# A nanobody at the surface of a DUF6966 protein

## The starting interface

Our starting design was a nanobody of 118 residues, seated against a mostly helical face of its target, a DUF6966 domain-containing protein from Enterobacteriaceae. Every structure and binding effect here was inferred by computation, not measured.

The target sequence: MKNDVRKLIADIVKILRENDEGYWADIFEKHSVELNYNYDECLYKLRGLYGGMGSFNDLVLHRSGMPLKDENNELDLLRKELYRLIK

The starting nanobody: QVQLVETGGGLVQAGGSLRLSCATSGFTFSNYRMGWYRQAPGKERELVASINDEGRGLYADSVKGRFTISRDNAKNTISLEMNSLKPDDTAVYYCNIISSRSSIGRNWGQGTQVTVSS

Folding the sequences together gives this model.
């Protein structure tokens, strides 16, 4: 469970950085570090990223102003699986 | 040159199983996230399973628990084991990379037809 969450976060950080989402990548990387010290607190913060407008759940990856297709489909799989593990 | 060759499709009754295989060449396979896509008549191609370079699979909700993606980096292949097949799984199945940085992803194989009868 904890190792699976860490690995999913690493995959999320990778696709975010590859697609110009450094702000979100930095958020997830910080939480990845926190998992080692405060697991339950980290889960609470991660769940908070999924709520509301402009949340992680609303994020769309773009290239040259155009929404990507395959990358967003992959991000959708990643964020759904992460949520399943942390809820 | 980039090649992707899908095999293993066929006609199967609902509830049946199939195993698809994808042989790749012409690029450094182990560097890429890979996916299985499907396209039913009149629909857009959709990603149903992905696998990262370390072998972790992810699945669309419609196939989760029934499909298993795997890869063999030594043989440059990916596979899709499909169980409990439904008529809605009927489609042409394709494999490809999942990468925003590479023109490799513009190369598609012929696909392999999966037909699930009720």
């Amino acid at each position: 469970m904890k190792n699976d969450v860490r690995k999913l976060i690493a995959d999320i950080v990778k696709i975010l950085r590859e697609n110009d989402e450094g702000y979100w990548a930095d958020i997830f990387e910080k939480h990845s570090v926190e998992l080692n010290y405060n697991y339950d607190e980290c889960l609470y913060k991660l769940r908070g990223l999924y709520g509301g407008m402009g949340s992680f759940n609303d994020l769309v990856l773009h290239r040259s102003g155009m929404p990507l297709k395959d990358e967003n489909n992959e991000l959708d799989l990643l964020r759904k699986e992460l949520y399943r593990l942390i809820k | 040159q980039v090649q992707l060759v899908e095999t293993g499709g066929g006609l199967v009754q609902a509830g049946g199983s199939l195993r698809l295989s994808c042989a790749t060449s012409g690029f450094t396979f182990s560097n890429y996230r890979m996916g299985w896509y499907r396209q039913a008549p009149g629909k857009e191609r959709e990603l149903v399973a992905s696998i990262n370079d370390e072998g972790r699979g992810l699945y669309a909700d419609s196939v989760k628990g029934r499909f298993t993606i795997s890869r063999d980096n030594a043989k440059n292949t990916i596979s899709l084991e499909m169980n409990s097949l439904k008529p809605d799984d009927t489609a042409v199945y394709y494999c490809n990379i999942i990468s925003s940085r590479s023109s490799i992803g513009r190369n598609w194989g012929q696909g392999t037809q999966v037909t699930v009868s009720s």

I have numbered each chain sequentially, without an antibody numbering scheme.

The binder's second recognition loop, CDR2, spanned two helical stretches. On one, binder Asn52 and Arg56 engaged target Asp11, and binder Asp53 paired with target Lys14. On the other, binder Leu58 rested against target Leu77, Leu78 and Glu81. From CDR1, Arg33 reached target Glu18, while CDR3 lay near target Arg63, Asp70, Glu71 and Glu74. Framework residues extended the footprint.

## The loops facing target Asp11 and Glu71

The first variant combined p.Leu58Tyr and p.Ser99Asn, and what they produced was tighter predicted binding. Binder Tyr58 kept leucine's contact with target Leu77 and Leu78, left Glu81, and reached Leu8 and Asp11, hydrogen-bonding to the latter. Tyrosine suits such a mixed surface, offering a ring to the leucines and a hydroxyl to the carboxylate. Binder Arg33 also gained contact with target Ile15 and a salt bridge to Glu74, whereas binder position 99 only grazed target Glu71 before and after. Tyrosine seemed the likelier contributor, though it was not isolated. Both replacements entered the working design, the best so far and the basis of the next comparison.

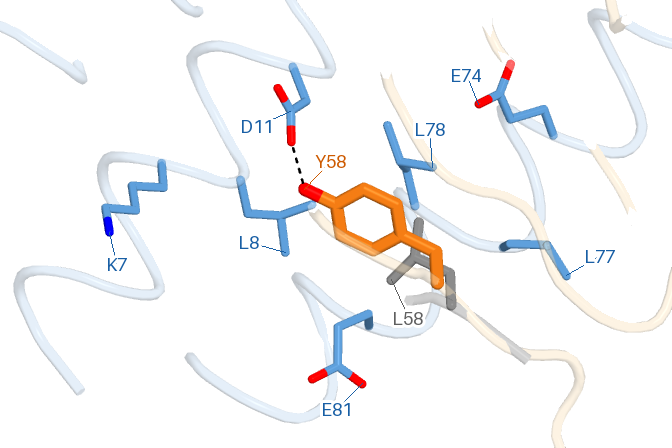
Here p.Leu58Tyr is shown among target Leu8, Asp11, Leu77 and Leu78, with the old side chain gray, the new one orange and the target blue. Throughout, dashed lines are the polar contacts of just the one model drawn; the description keeps to bonds found in a majority of the models.

Per the model, p.Asn52Ala, p.Tyr58Phe and p.Arg101Phe together probably impaired recognition of the target. The variant could not be placed reliably, so only the old contacts offered clues. Binder Asn52 and Tyr58 had both hydrogen-bonded to target Asp11, which the new side chains could not do. That loss may have outweighed any relief from removing binder Arg101's positive charge beside target Arg63.

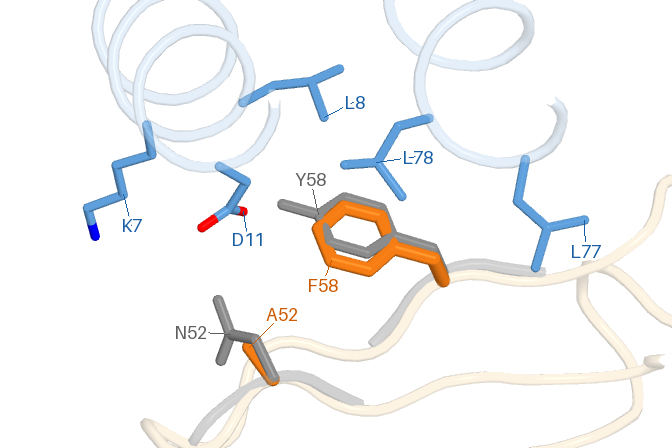
Replacements p.Tyr58Phe and p.Asn52Ala near target Leu8, Asp11 and Leu78.

With p.Arg56Gln applied, predicted binding was greatly reduced, and no dependable arrangement emerged. Binder Arg56 had lain against target Lys7, despite their like charges, and formed a salt bridge with Asp11. Glutamine is shorter and neutral, so I inferred that the bridge was worth more than the repulsion cost.

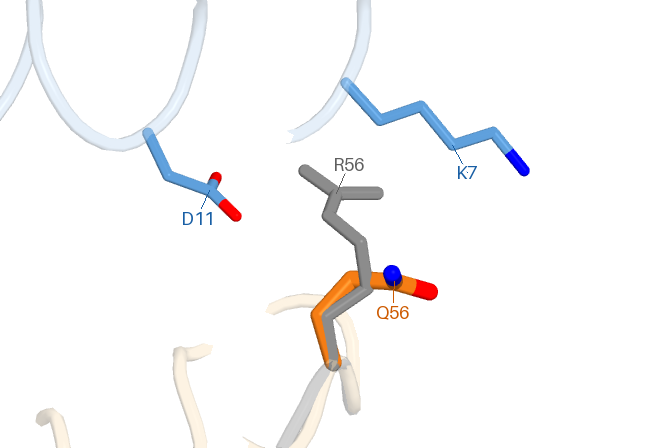
Replacement p.Arg56Gln, overlaid on the earlier pose beside target Lys7 and Asp11.

When the binder underwent p.Ser103Thr, its complex was expected to form about as readily. Neither residue made lasting contact with the target, so the extra methyl group presumably had little to act on. The working design kept serine.

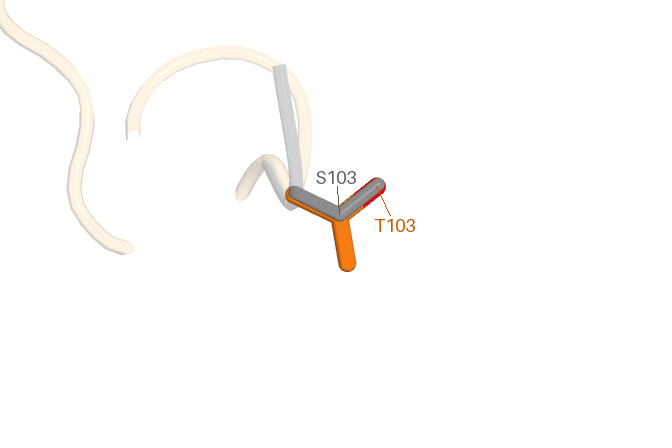
Replacement p.Ser103Thr, with no target residue near enough to draw.

Versus the working design, the variant with p.Arg33Tyr and p.Ser100Phe was predicted to be much the weaker binder, and its placement was uncertain. Binder Arg33 had formed salt bridges with target Glu18 and Glu74, while binder Ser100 had hydrogen-bonded to target Glu71 through backbone and side chain. The aromatic rings removed a complementary charge and a small polar group, and either change could have been responsible.

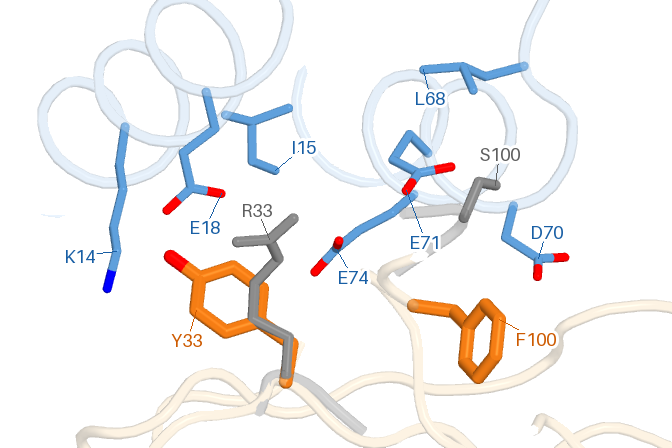
Replacements p.Arg33Tyr and p.Ser100Phe on the earlier pose, near target Glu18, Glu71 and Glu74.

Setting p.Asn99His against the working design gave a large computed advantage to the working design. Binder Asn99 had only brushed target Glu71, yet the histidine variant had no convincing fit. The contacts did not explain this, though a change in loop shape was conceivable.

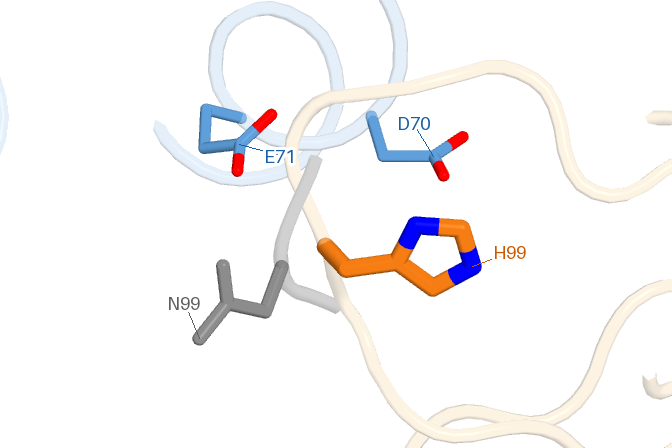
Replacement p.Asn99His on the earlier pose, beside target Asp70 and Glu71.

## CDR2 and the target helices

What p.Ser50Thr and p.Asn52Asp produced was far weaker predicted binding, with no settled orientation. Binder Ser50 had touched target Glu74, and binder Asn52 had hydrogen-bonded to target Asp11. Aspartate would put a negative charge beside that carboxylate, a plausible penalty, although threonine's share remained unknown.

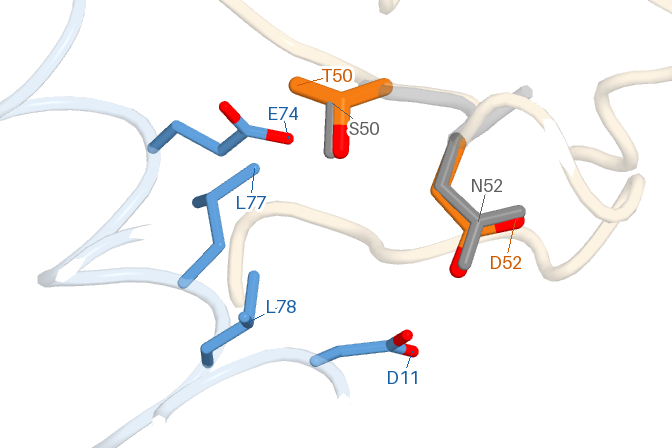
Replacements p.Ser50Thr and p.Asn52Asp on the earlier pose, near target Asp11, Glu74 and Leu77.

Per the model, p.Tyr58Met probably impaired recognition severely, leaving the complex poorly defined. Methionine is hydrophobic enough for the target's leucines, but lacks the rigid ring and the hydroxyl that had reached target Asp11. This single replacement suggested that hydrophobicity alone was insufficient here.

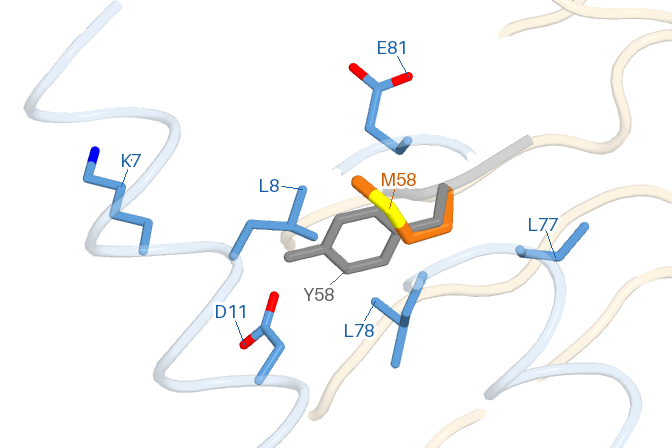
Replacement p.Tyr58Met among target Leu8, Asp11, Leu77 and Leu78.

With p.Ser50Arg, p.Asn52Leu and p.Arg101Tyr applied, modelled binding fell sharply, and no trustworthy placement remained. Arginine may have been too large where binder Ser50 had met target Glu74, and leucine could not keep the hydrogen bond to target Asp11. The effect of tyrosine beside target Arg63 could not be separated from these.

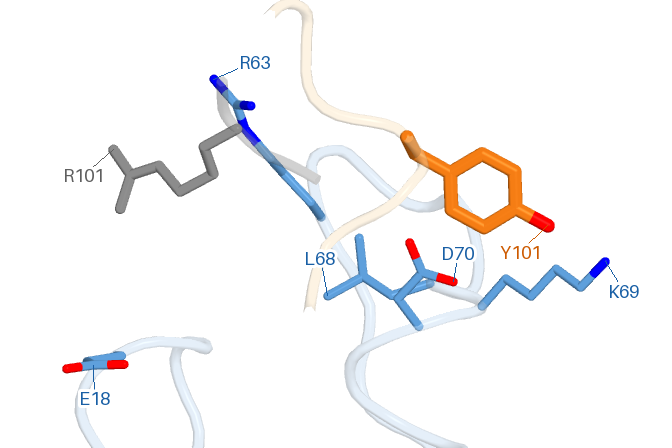
Replacement p.Arg101Tyr on the earlier pose, near target Glu18, Arg63 and Leu68.

When the binder underwent p.Ser50Val, its complex was predicted to form more readily. Valine preserved serine's contact with target Glu74 and added Leu77, although binder Arg33 lost touch with target Ile15. A compact nonpolar side chain probably filled the space beside the leucine better. This variant became the working design.

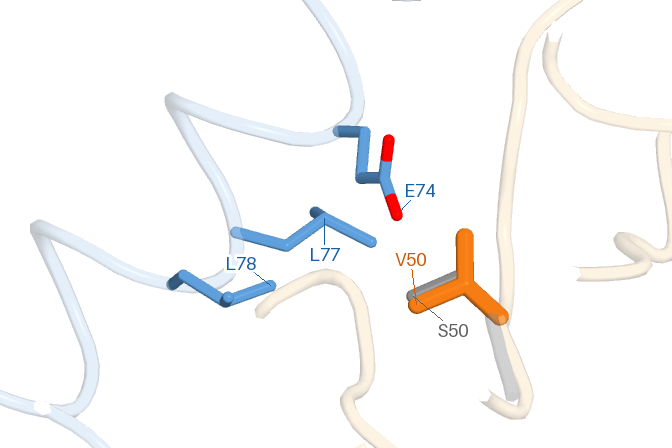
Replacement p.Ser50Val beside target Glu74, Leu77 and Leu78.

## The charged contacts and CDR3

Versus that design, the variant with p.Arg33Lys, p.Arg56Glu and p.Asn99Arg was computed to be the weaker binder, and it sat differently. Binder Lys33 touched target His62 in place of the former salt bridges to Glu18 and Glu74. Binder Glu56 had no stable partner, and binder Arg99, away from target Glu71, met Met53 and paired with Asp58. Reversing the charge that faced target Asp11 may have helped dislodge the original arrangement.

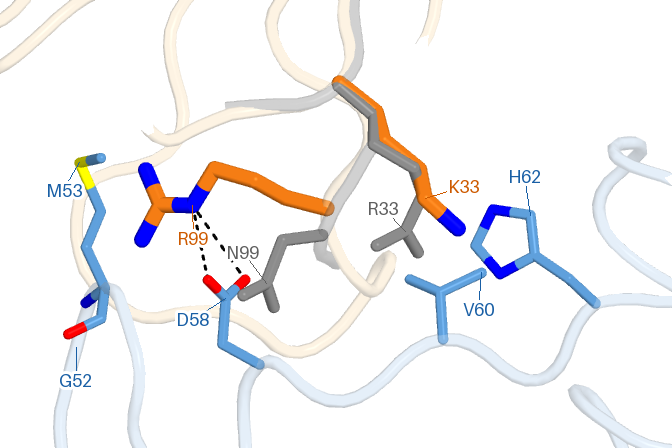
Replacements p.Arg33Lys and p.Asn99Arg near target Met53, Asp58 and His62, with the old binder overlaid on the new pose.

For p.Arg101Lys against the working design, predicted binding was roughly a tie. Lysine, like arginine, leaned on target Arg63 and kept a positive charge close to it. The chemistry had hardly changed, and the variant was not adopted.

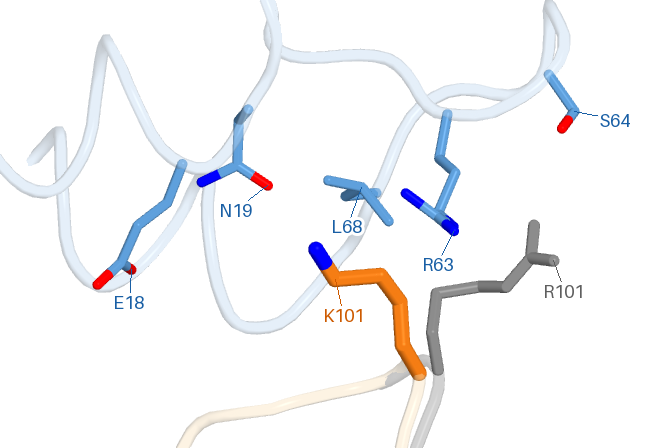
Replacement p.Arg101Lys near target Glu18, Asn19 and Arg63.

What p.Asp53Glu, p.Ile98Val and p.Arg101Lys produced together was tighter predicted binding. Binder Glu53 retained the salt bridge to target Lys14, and binder Val98 still lay against target Asp70 and Glu74. This time binder Lys101, while touching target Arg63, hydrogen-bonded to Asn19 and the backbone of Glu18. Binder Ser100 also gained contact with target Asp70. Since lysine alone had tied, the gain apparently required one or both companions, perhaps through a subtle shift in loop seating. All three joined the working design.

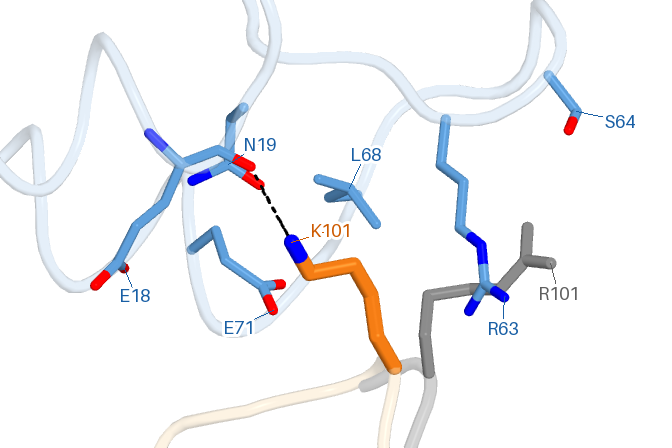
Replacement p.Arg101Lys among target Glu18, Asn19, Arg63 and Glu71.

## The surface around target Asp70 and Glu74

Per the model, p.Val50Gly, p.Asn52Met and p.Val98Arg probably impaired recognition greatly, and the binder found no clear seat. Glycine removed the side chain touching target Glu74 and Leu77, and methionine gave up the hydrogen bond to target Asp11. Arginine offered a suitable charge for target Asp70 and Glu74, but may have been too bulky for valine's place.

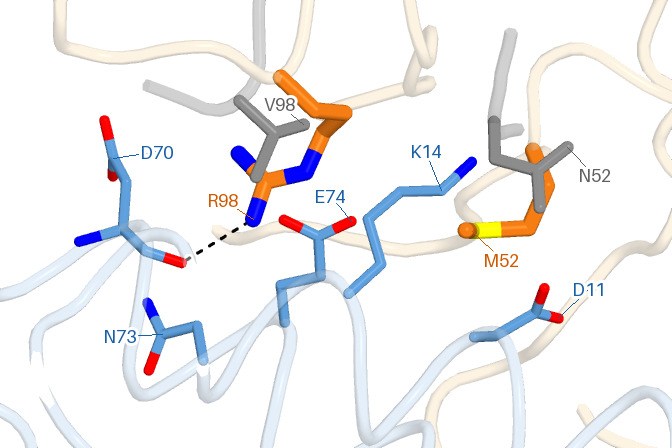
Replacements p.Val98Arg and p.Asn52Met near target Asp11, Asp70 and Glu74.

With p.Val98Ala applied, expected binding was greatly reduced. The binder changed its pose, and Ala98 merely skimmed target Val60 and His62, whereas valine had rested on Asp70 and Glu74. Alanine was probably too small to sustain that packing: even an acidic surface has carbon atoms for a nonpolar side chain to cover.

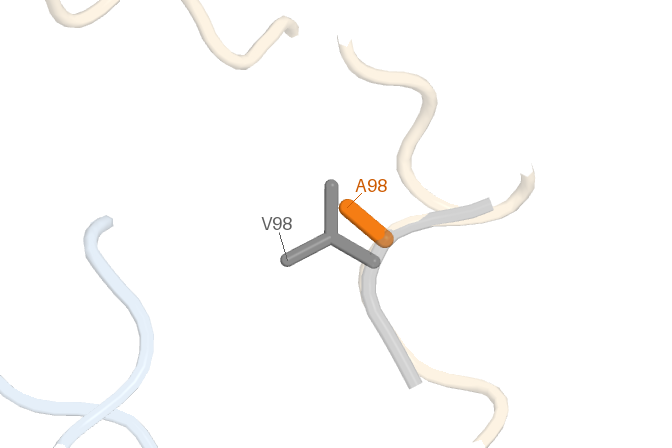
Replacement p.Val98Ala, with the old binder overlaid on the new pose and no target residue near enough to draw.

## Binder position 58 and the middle of CDR3

When the binder underwent p.Tyr58Leu and p.Lys101Gly, its complex was predicted to form far less readily. Binder Tyr58 had by now been touching target Leu8, Asp11, Leu78 and Glu81; leucine reached only Leu77, Leu78 and Glu81. Glycine lost the hydrogen bonds to target Glu18 and Asn19. Elsewhere, binder Leu47 and Val50 left target Leu77, and binder Ser100 left target Asp70. New framework contacts with target Lys69, Asp70 and Lys80 apparently could not compensate.

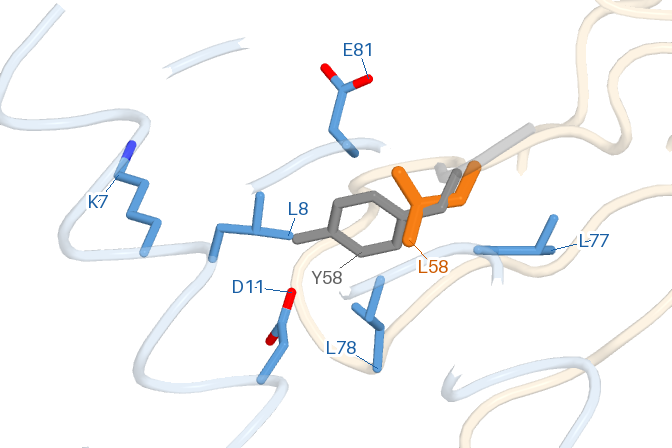
Replacement p.Tyr58Leu among target Leu8, Asp11, Leu77, Leu78 and Glu81.

Versus the working design, the variant with p.Arg56Leu, p.Tyr58Lys and p.Asn99Ala was modelled as a much weaker binder, with unresolved geometry. Leucine could not form the salt bridge to target Asp11, and lysine offered no ring to target Leu8 and Leu78. Binder Asn99 had only glancing contacts, but its earlier sensitivity meant I could not dismiss the alanine.

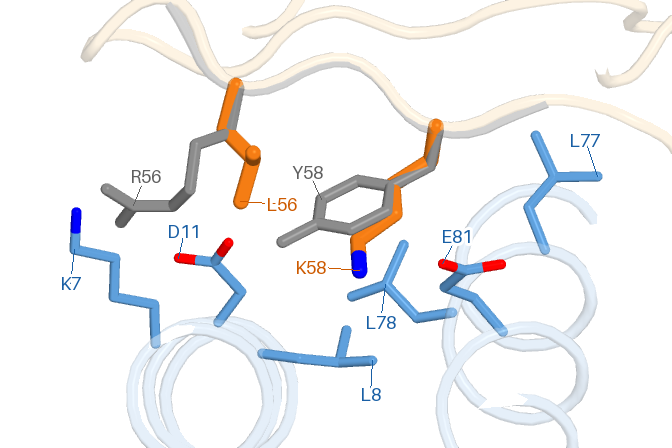
Replacements p.Tyr58Lys and p.Arg56Leu on the earlier pose, near target Lys7, Leu8 and Asp11.

Comparing p.Tyr58Arg, p.Ser100Asp and p.Lys101Gln with the working design gave the latter a large predicted advantage. Without a credible placement, I could only suggest causes. Arginine brought charge among the target's leucines, aspartate faced the acidic target Asp70 and Glu71, and glutamine removed the charged group that had bonded to target Glu18 and Asn19.

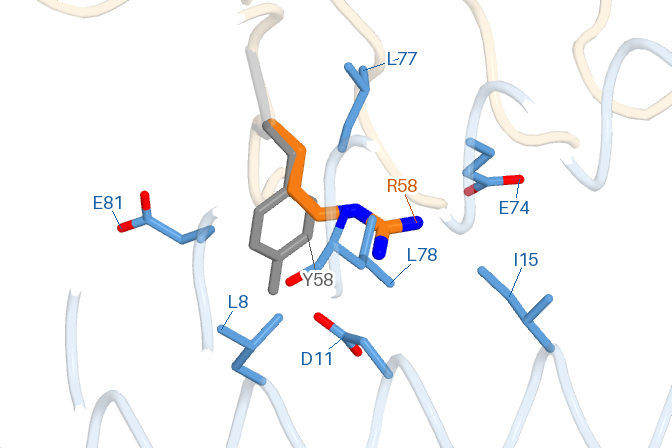
Replacement p.Tyr58Arg on the earlier pose, among target Leu8, Asp11, Leu78 and Glu81.

What p.Asn99Ser and p.Lys101Ser produced was far weaker computed binding. Both serines hydrogen-bonded to target Glu71, binder Ser101 also bonded to target Arg63, and binder Asp61 and Arg106 gained salt bridges to target Lys80 and Asp70, respectively. However, lysine's bonds to target Glu18 and Asn19 vanished, as did the packing of binder Val98 and Ser100 against target Asp70. The new polar contacts were apparently worth less than what they displaced.

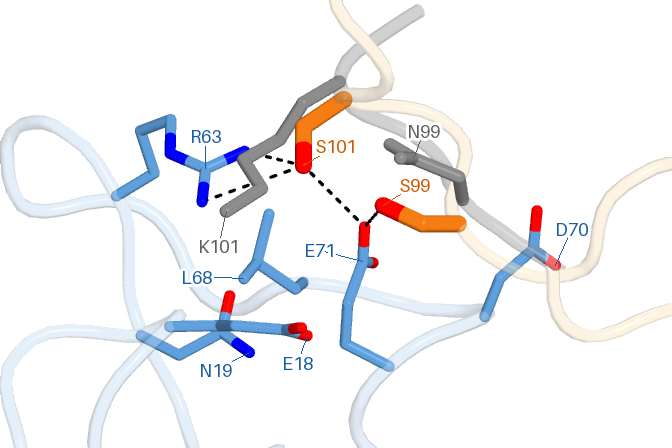
Replacements p.Lys101Ser and p.Asn99Ser near target Glu18, Asn19, Arg63, Asp70 and Glu71.

## The interface as a whole

The best design overall carried p.Ser50Val, p.Asp53Glu, p.Leu58Tyr, p.Ile98Val, p.Ser99Asn and p.Arg101Lys. It was predicted to bind far better than the start, and its interface was modelled with confidence.

Its sequence: QVQLVETGGGLVQAGGSLRLSCATSGFTFSNYRMGWYRQAPGKERELVAVINEEGRGYYADSVKGRFTISRDNAKNTISLEMNSLKPDDTAVYYCNIVNSKSSIGRNWGQGTQVTVSS

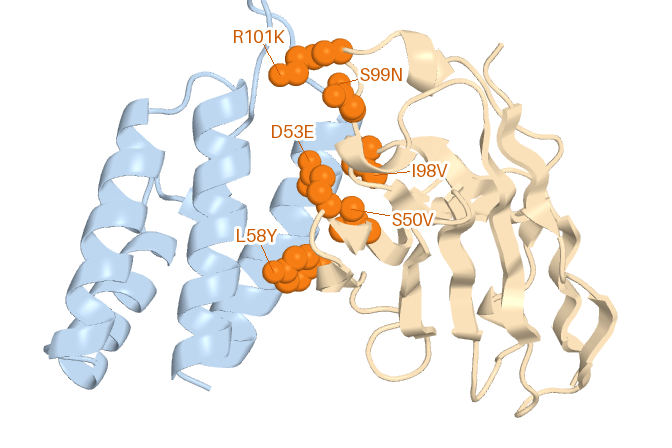
The final complex, with the target pale blue, the binder pale orange and side chains that differ from the start as orange spheres.

So what did this target want? Around target Asp11, the predictions favored hydrogen-bond donors and positive charge: binder Asn52, Arg56 and Tyr58, whose ring also spanned target Leu8 and Leu78. They favored compact branched side chains near target Glu74, with valine at binder positions 50 and 98. The best design also kept an acid at position 53 for target Lys14, Arg33 for target Glu18 and Glu74, and a small polar Ser100 for target Glu71, though these positions, like 52, were never varied alone. Binder Lys101 reached target Glu18 and Asn19 only with accompanying replacements, and binder Asn99 seemed worth keeping despite its faint contact.

The predictions argued against glutamine at binder position 56, methionine at 58, alanine at 98 and histidine at 99. Less directly, the combined variants warned against acids facing target Asp11 or Glu71, bulky residues at binder positions 50, 98 and 100, and trading snug packing for extra polar contacts.